Scientist: An isoleucine juts from a short helix on our target, a two-component response regulator from Rhodobacterales, and an 80-residue minibinder is modelled around it.

The target sequence is MARILIADDDPSYHQAFYAAVEVLGHEAVGVASSDKVVPALKEQRFDILFLDVLMPGGGAISTIHAVRAVDADLPIVIITGNAAVFDSPIVSEGLRMAQARVPKTAGLDDLRRVIDDLLA

The starting binder is MSAWQALEREVETNPDPDFLALIEKAYRAARSGEIRRTARRMRDEVRSPKYQGYTADERRQIGKIFVWALASLLKAEDAQ

Predicted starting complex, target first:
Amino acid sequence: MARILIADDDPSYHQAFYAAVEVLGHEAVGVASSDKVVPALKEQRFDILFLDVLMPGGGAISTIHAVRAVDADLPIVIITGNAAVFDSPIVSEGLRMAQARVPKTAGLDDLRRVIDDLLA
Amino acid sequence: MSAWQALEREVETNPDPDFLALIEKAYRAARSGEIRRTARRMRDEVRSPKYQGYTADERRQIGKIFVWALASLLKAEDAQ
């Protein structure tokens, strides 16, 4: 029911993510670099942005700021392959405008909960 | 090549960047005290026992995030 944008430079993760959100009743579109996020948001309407913290093209912190310049309300979920990055107070502060943080290893139940909470 | 372009290129092309050197480069290039204060905080974290206790891969991930954030701040400053 929702349209989800996933920004991650890993094509295998894109395919896994598409499959997971389709099982949950949603659809996803992917971009492979952070500088493509805002153009994609201007081209189509999205209900949630999933954003990899380690992606070329300016990185997640600058991308969140750029997204907020064009959409103040879009829910943003940060994903990472390594949760240790969230232990950095500087990274955590820079990502404070995101609504949730999810590891790439999250299962379907975790993704369902996060998506349902953000769409409520 | 601008300071922010040099930072981005180094992170993108070097598998093992010297993050302390890159943070110091950003500090020297910054005009604003806010960017310099941010760079100093990042340098202090990179030198901290907590950061040194991460795996090499975790240190690279956090270091890249720091340098990308500094590059973005410097890019915005240059555009003023």
């Amino acid at each position: 029911m929702a349209r989800i944008l996933i920004a991650d430079d890993d094509p295998s993760y894109h395919q896994a993510f598409y499959a997971a959100v389709e099982v949950l009743g949603h659809e996803a579109v992917g971009v492979a670099s952070s500088d493509k996020v805002v153009p994609a948001l201007k081209e189509q309407r999205f209900d949630i942005l999933f954003l990899d913290v380690l992606m070329p093209g300016g990185g997640a912190i600058s991308t969140i700021h750029a997204v907020r310049a064009v959409d103040a309300d879009l829910p943003i979920v940060i994903i990472t392959g390594n949760a240790a990055v969230f232990d950095s107070p500087i990274v955590s502060e820079g990502l404070r405008m995101a609504q949730a943080r999810v590891p790439k290893t999250a299962g379907l139940d975790d993704l369902r909960r996060v998506i349902d909470d953000l769409l409520a | 090549m601008s300071a922010w372009q040099a930072l981005e290129r180094e992170v993108e092309t070097n598998p093992d960047p010297d993050f302390l050197a890159l943070i110091e480069k950003a500090y020297r290039a910054a005009r604003s005290g806010e960017i310099r204060r941010t760079a100093r905080r990042m340098r202090d974290e990179v030198r901290s026992p907590k950061y040194q206790g991460y795996t090499a891969d975790e240190r690279r991930q956090i270091g890249k995030i720091f340098v990308w954030a500094l590059a973005s701040l410097l890019k915005a400053e240059d555009a003023q």

Colleague: All the structures and binding effects here are inferred by computation, and none is measured. That isoleucine is the target's I90, surrounded by the binder's R41, M42, E45 and F66. The site continues past the target's V85 and V91 to a loop running from V53 to G59.

Scientist: The binder's W68, in helix 5, lies against that loop at L54, M55, G58 and G59. What does W to R at position 68 do?

Colleague: It is predicted to be advantageous, and this variant becomes the best design so far. R68 trades the broad packing for a hydrogen bond to the backbone of the target's L54. The bulky indole may be a poor match for this glycine-rich loop.

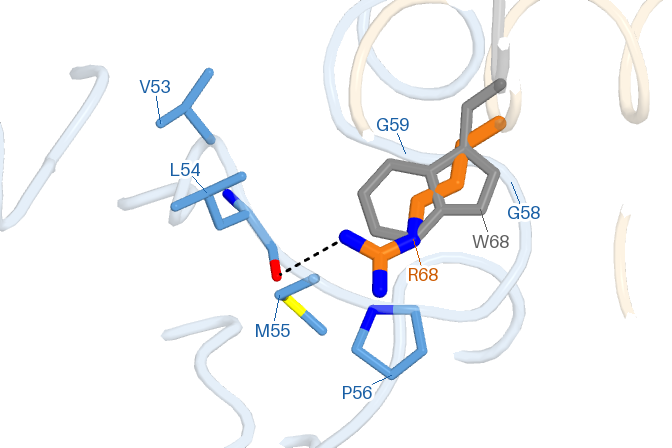
W to R at position 68, with the old side chain gray, the new one orange and target residues, including L54, M55, G58 and G59, blue. Throughout, dashed lines are the polar contacts of just the one model drawn; only those that persist from model to model count as bonds in the text.

Scientist: In binder helix 3, R41 rests on the target's I90 and forms a salt bridge with its E93. What about R to W at position 41?

Colleague: That mutation is predicted to be severely damaging, so R41 stays. The variant has no reliable bound arrangement from which to read contacts. Possibly a large, rigid ring cannot fit beside I90.

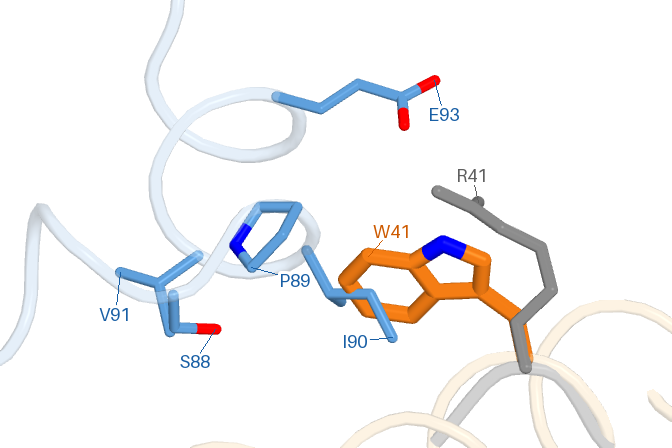
R to W at position 41, laid onto the earlier design's pose near the target's I90 and E93.

Scientist: I62, in binder helix 5, sits against the target's V85 and S88. What happens with I to L at position 62?

Colleague: It is predicted to be highly damaging, and I62 is kept. No dependable complex emerges. Leucine has the same size as isoleucine but branches farther from the backbone, so this spot may be sensitive to shape.

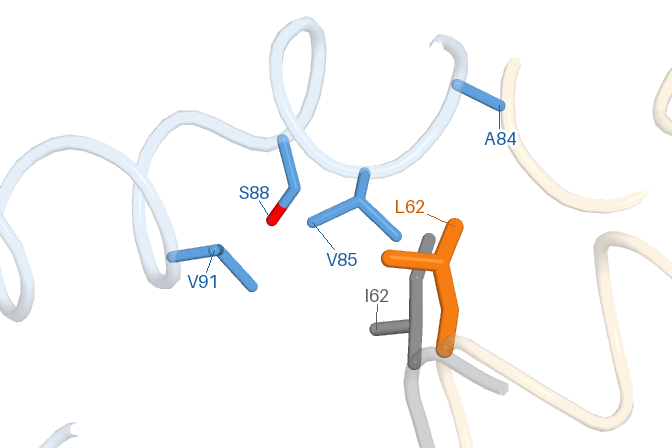
I to L at position 62, beside the target's A84, V85, S88 and V91.

Scientist: Back in helix 3, the binder's E45 hydrogen bonds to the target's S88 and touches both S88 and I90. How does E to V at position 45 fare?

Colleague: E45 stays, because valine is predicted to be severely damaging, and the binder cannot be placed with confidence. Valine is shorter, cannot make that hydrogen bond and is less comfortable in a helix. Any of these could contribute.

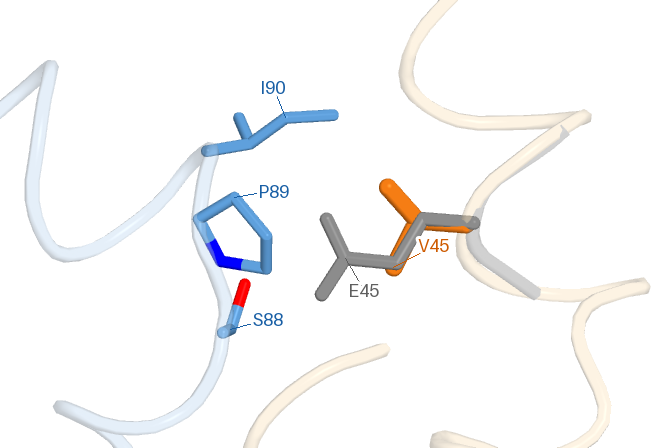
E to V at position 45, laid onto the earlier design's pose near the target's S88, P89 and I90.

Scientist: R40, in the same binder helix, has no consistent contact with the target. What comes of R to E at position 40?

Colleague: The mutation is predicted to be damaging and is dropped. Glutamate makes no lasting contact either, so the contacts don't explain the result.

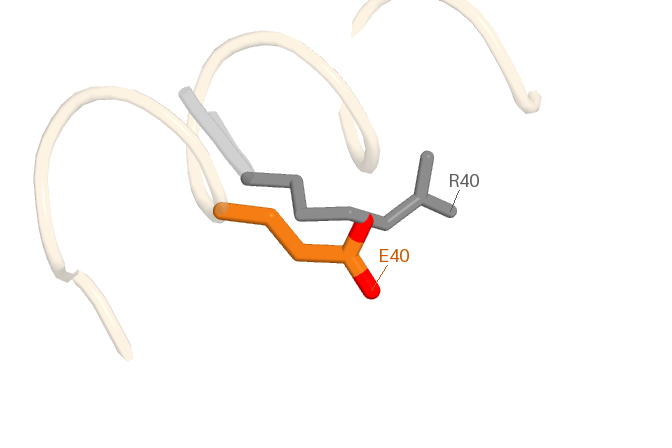
R to E at position 40, with no target residue close enough to be drawn.

Scientist: The binder's R68 has its hydrogen bond to the backbone of the target's L54. And R to Q at position 68?

Colleague: It is predicted to be tolerated, with no real gain, so R68 remains. Q68 bonds to the backbone of the target's M55 instead. The loop seems to offer a polar side chain more than one partner.

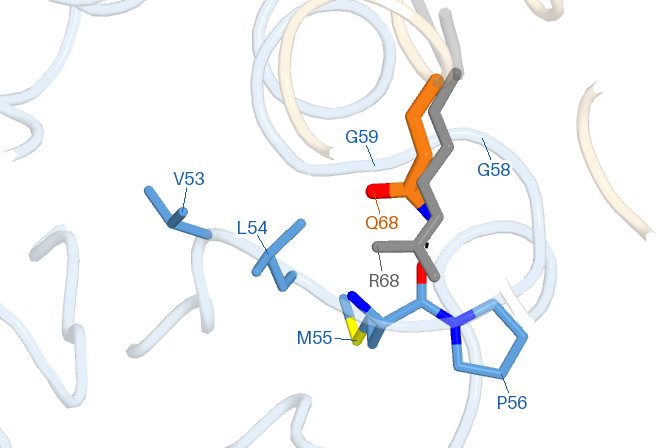
R to Q at position 68, by the target loop containing L54, M55 and P56.

Scientist: The binder's own Y54, in a loop, leans on the target's D87. What does Y to H at position 54 bring?

Colleague: This one is predicted to be advantageous, and H54 joins R68 in the best design so far. Histidine leans on D87 too. Its smaller polar ring might sit more comfortably beside a carboxylate, though the contacts themselves show no difference.

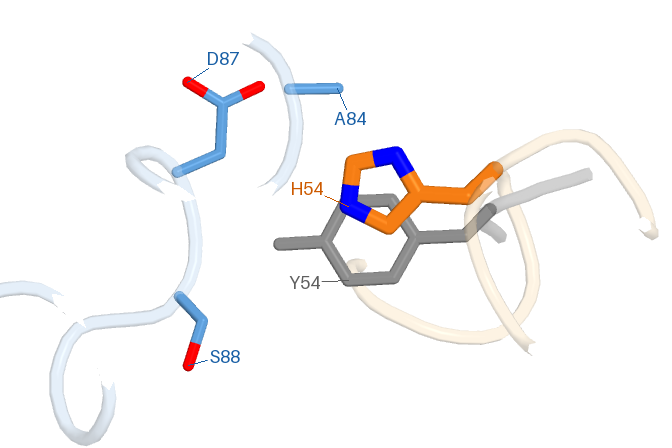
Y to H at position 54, near the target's A84, D87 and S88.

Scientist: Q61, in binder helix 5, now touches the target's L54 and N82. How about Q to L at position 61?

Colleague: Leucine is predicted to be damaging, so Q61 is retained. L61 keeps both contacts and adds the target's V85, but the binder's R68 loses its backbone hydrogen bond and E45 loses a contact with the target's P89. The extra hydrophobic contact may come at the cost of shifting the rest of the interface.

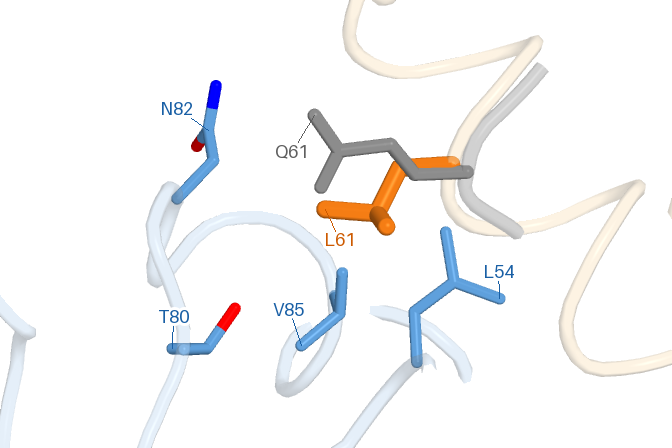
Q to L at position 61, among the target's L54, T80, N82 and V85.

Scientist: Take the binder's R41 again, lying on the target's I90 and paired with E93. What follows from R to K at position 41?

Colleague: It is predicted to be tolerated, and the best design so far is unchanged. K41 only grazes I90 and lacks the salt bridge, while the binder's Q61 gains contact with the target's V85, and its I65 with the target's I61. Either those gains compensate or the salt bridge contributes little.

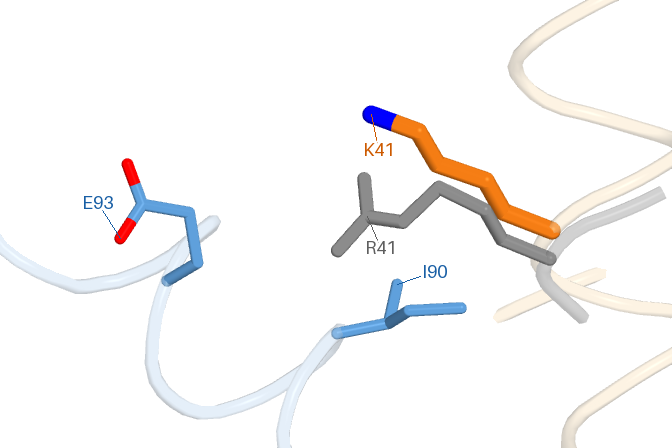
R to K at position 41, next to the target's I90 and E93.

Scientist: And R to A at position 41, starting from those same arginine contacts?

Colleague: Alanine is also predicted to be tolerated, without displacing R41. It just brushes the target's I90, and elsewhere the binder's E12 and R68 settle against the target's P56 and G59, respectively. The salt bridge looks dispensable, which suggests that tryptophan's trouble is bulk rather than lost charge.

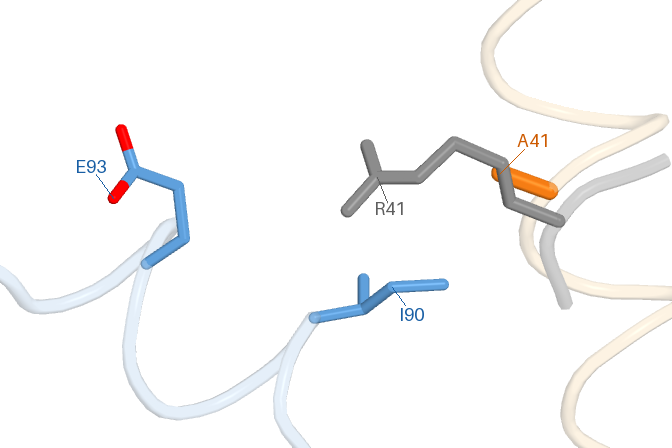
R to A at position 41, with the target's I90 and E93.

Scientist: The binder's H54 rests against the target's D87. What is the effect of H to N at position 54?

Colleague: It is predicted to be damaging, so histidine stays. N54 has no stable contact with the target, although the binder's Q61 picks up the target's V85. Both rings reach D87, and asparagine may simply be too small.

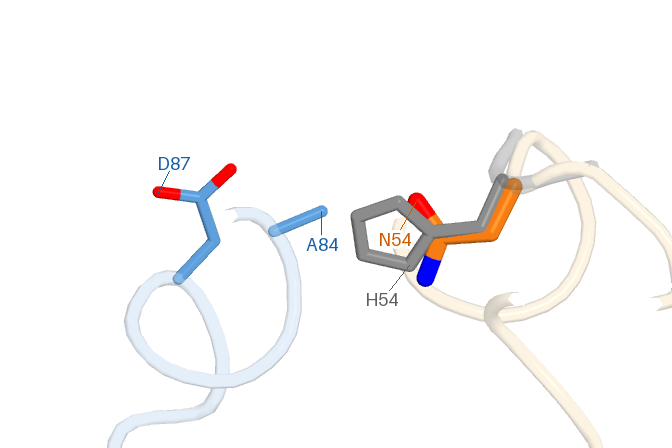
H to N at position 54, near the target's A84 and D87.

Scientist: F66, in binder helix 5, covers the target's I90 and V91. What about F to V at position 66?

Colleague: That variant is set aside, since the mutation is predicted to be severely damaging. It yields no trustworthy placement on the target. Valine is hydrophobic, but probably too short to fill the space the ring occupies.

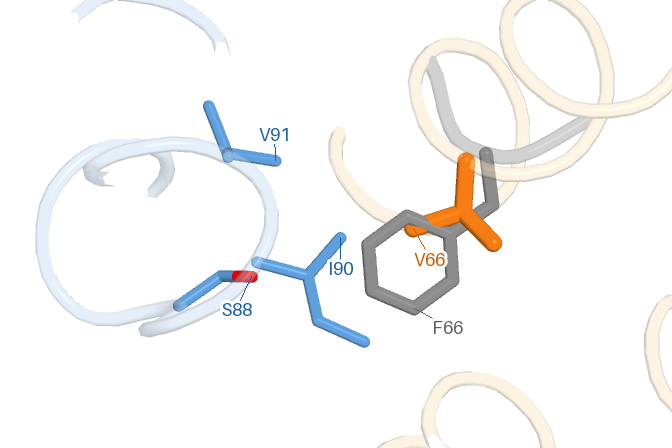
F to V at position 66, with the target's S88, I90 and V91.

Scientist: Over in helix 1, the binder's E12 makes only glancing contact with the target's P56. How does E to V at position 12 turn out?

Colleague: It is predicted to be damaging, and E12 is kept. V12 has no regular contact with the target, and the binder's E45 loses the target's P89. Valine's weaker helix preference could matter, but such small contact changes leave the cause unclear.

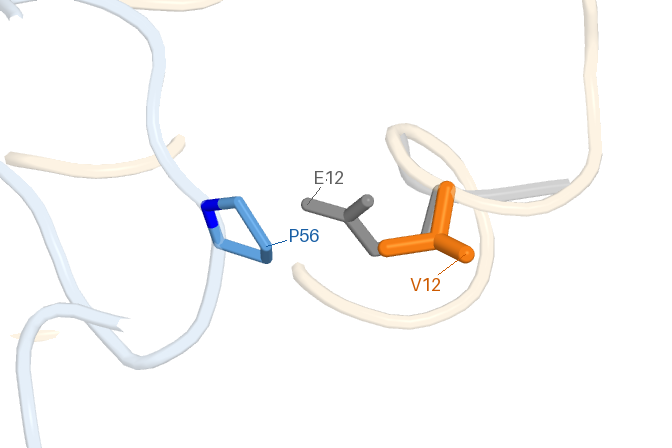
E to V at position 12, near the target's P56.

Scientist: The binder's R68 still bonds to the backbone of the target's L54. What does R to Y at position 68 do?

Colleague: Tyrosine is predicted to be tolerated, about level with arginine, which stays. Y68 lies against the target's G58 and G59, and the binder's E45 again loses the target's P89. So an aromatic ring is acceptable here, and tryptophan's drawback may be its particular size or shape.

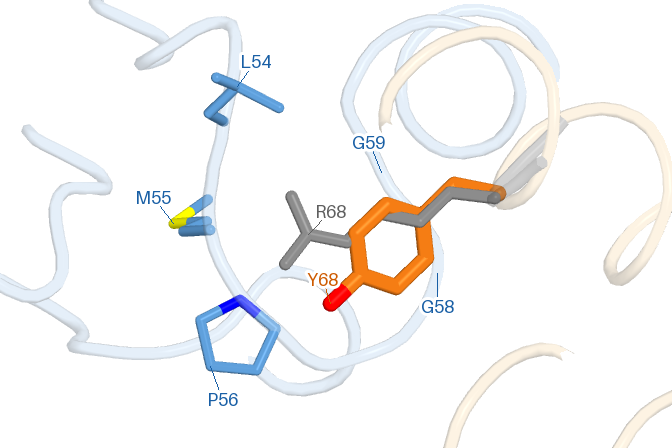
R to Y at position 68, beside the target's L54, M55, P56, G58 and G59.

Scientist: Return to the binder's I62, against the target's V85 and S88. What happens with I to H at position 62?

Colleague: Histidine is predicted to be highly damaging, leaving I62 in place. The bound arrangement is too uncertain to interpret. A flat polar ring is a poor copy of isoleucine, and together with leucine it points to a closely fitted spot.

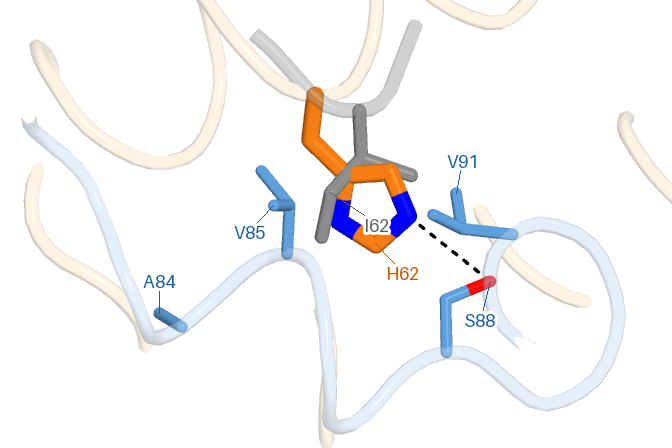
I to H at position 62, with the target's A84, V85, S88 and V91.

Scientist: A69, in binder helix 5, only just reaches the target's I61. How does A to E at position 69 fare?

Colleague: It is predicted to be strongly advantageous and is carried forward. E69 nestles against the target's G59, I61 and S62, with hydrogen bonds to the backbone of I61 and S62 and to the S62 side chain. Those two residues lie in the first turn of a helix, where backbone NH groups lack partners, so the carboxylate probably caps it. The binder's R68 now lies against the target's M55 and P56, and E12 also meets P56. In exchange, R68 loses its bond to the target's L54, E45 its contact with P89, and F66 its contact with V91.

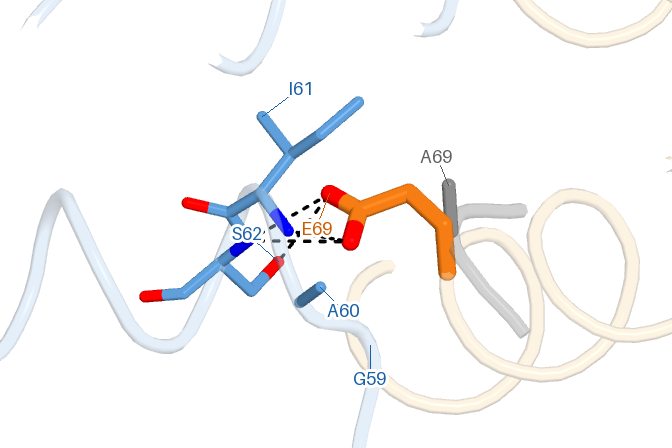
A to E at position 69, by the target's G59, A60, I61 and S62.

Scientist: Which design comes out best overall?

Colleague: The one combining W to R at position 68, Y to H at position 54 and A to E at position 69, which is predicted to be far better than the start.

Its sequence is MSAWQALEREVETNPDPDFLALIEKAYRAARSGEIRRTARRMRDEVRSPKYQGHTADERRQIGKIFVRELASLLKAEDAQ

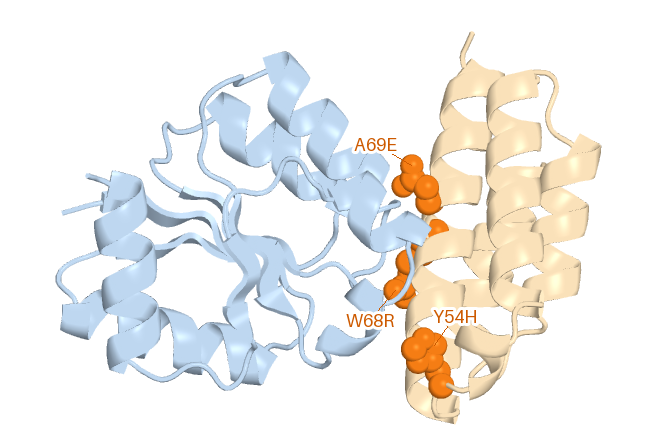
The whole final complex, with the target pale blue, the binder pale orange and the side chains that differ from the start as orange spheres.

Scientist: So what does this target want from a binder?

Colleague: The predictions favor a closely fitted hydrophobic center, with the binder's isoleucine at 62 against the target's V85 and S88, and its phenylalanine at 66 on the target's I90. The binder's M42 and I65 share that patch, though no variant tests them. Around it, they favor glutamate at binder position 69 for the start of the target helix at I61 and S62, glutamate at 45 for the target's S88, histidine at 54 for its D87, and glutamine over leucine at 61.

Binder position 68 accepts arginine, glutamine or tyrosine, and position 41 accepts arginine, lysine or alanine, but tryptophan is disfavored at both. The predictions weigh heavily against leucine or histidine at 62 and valine at 45 or 66, and less heavily against asparagine at 54, glutamate at 40 and valine at 12.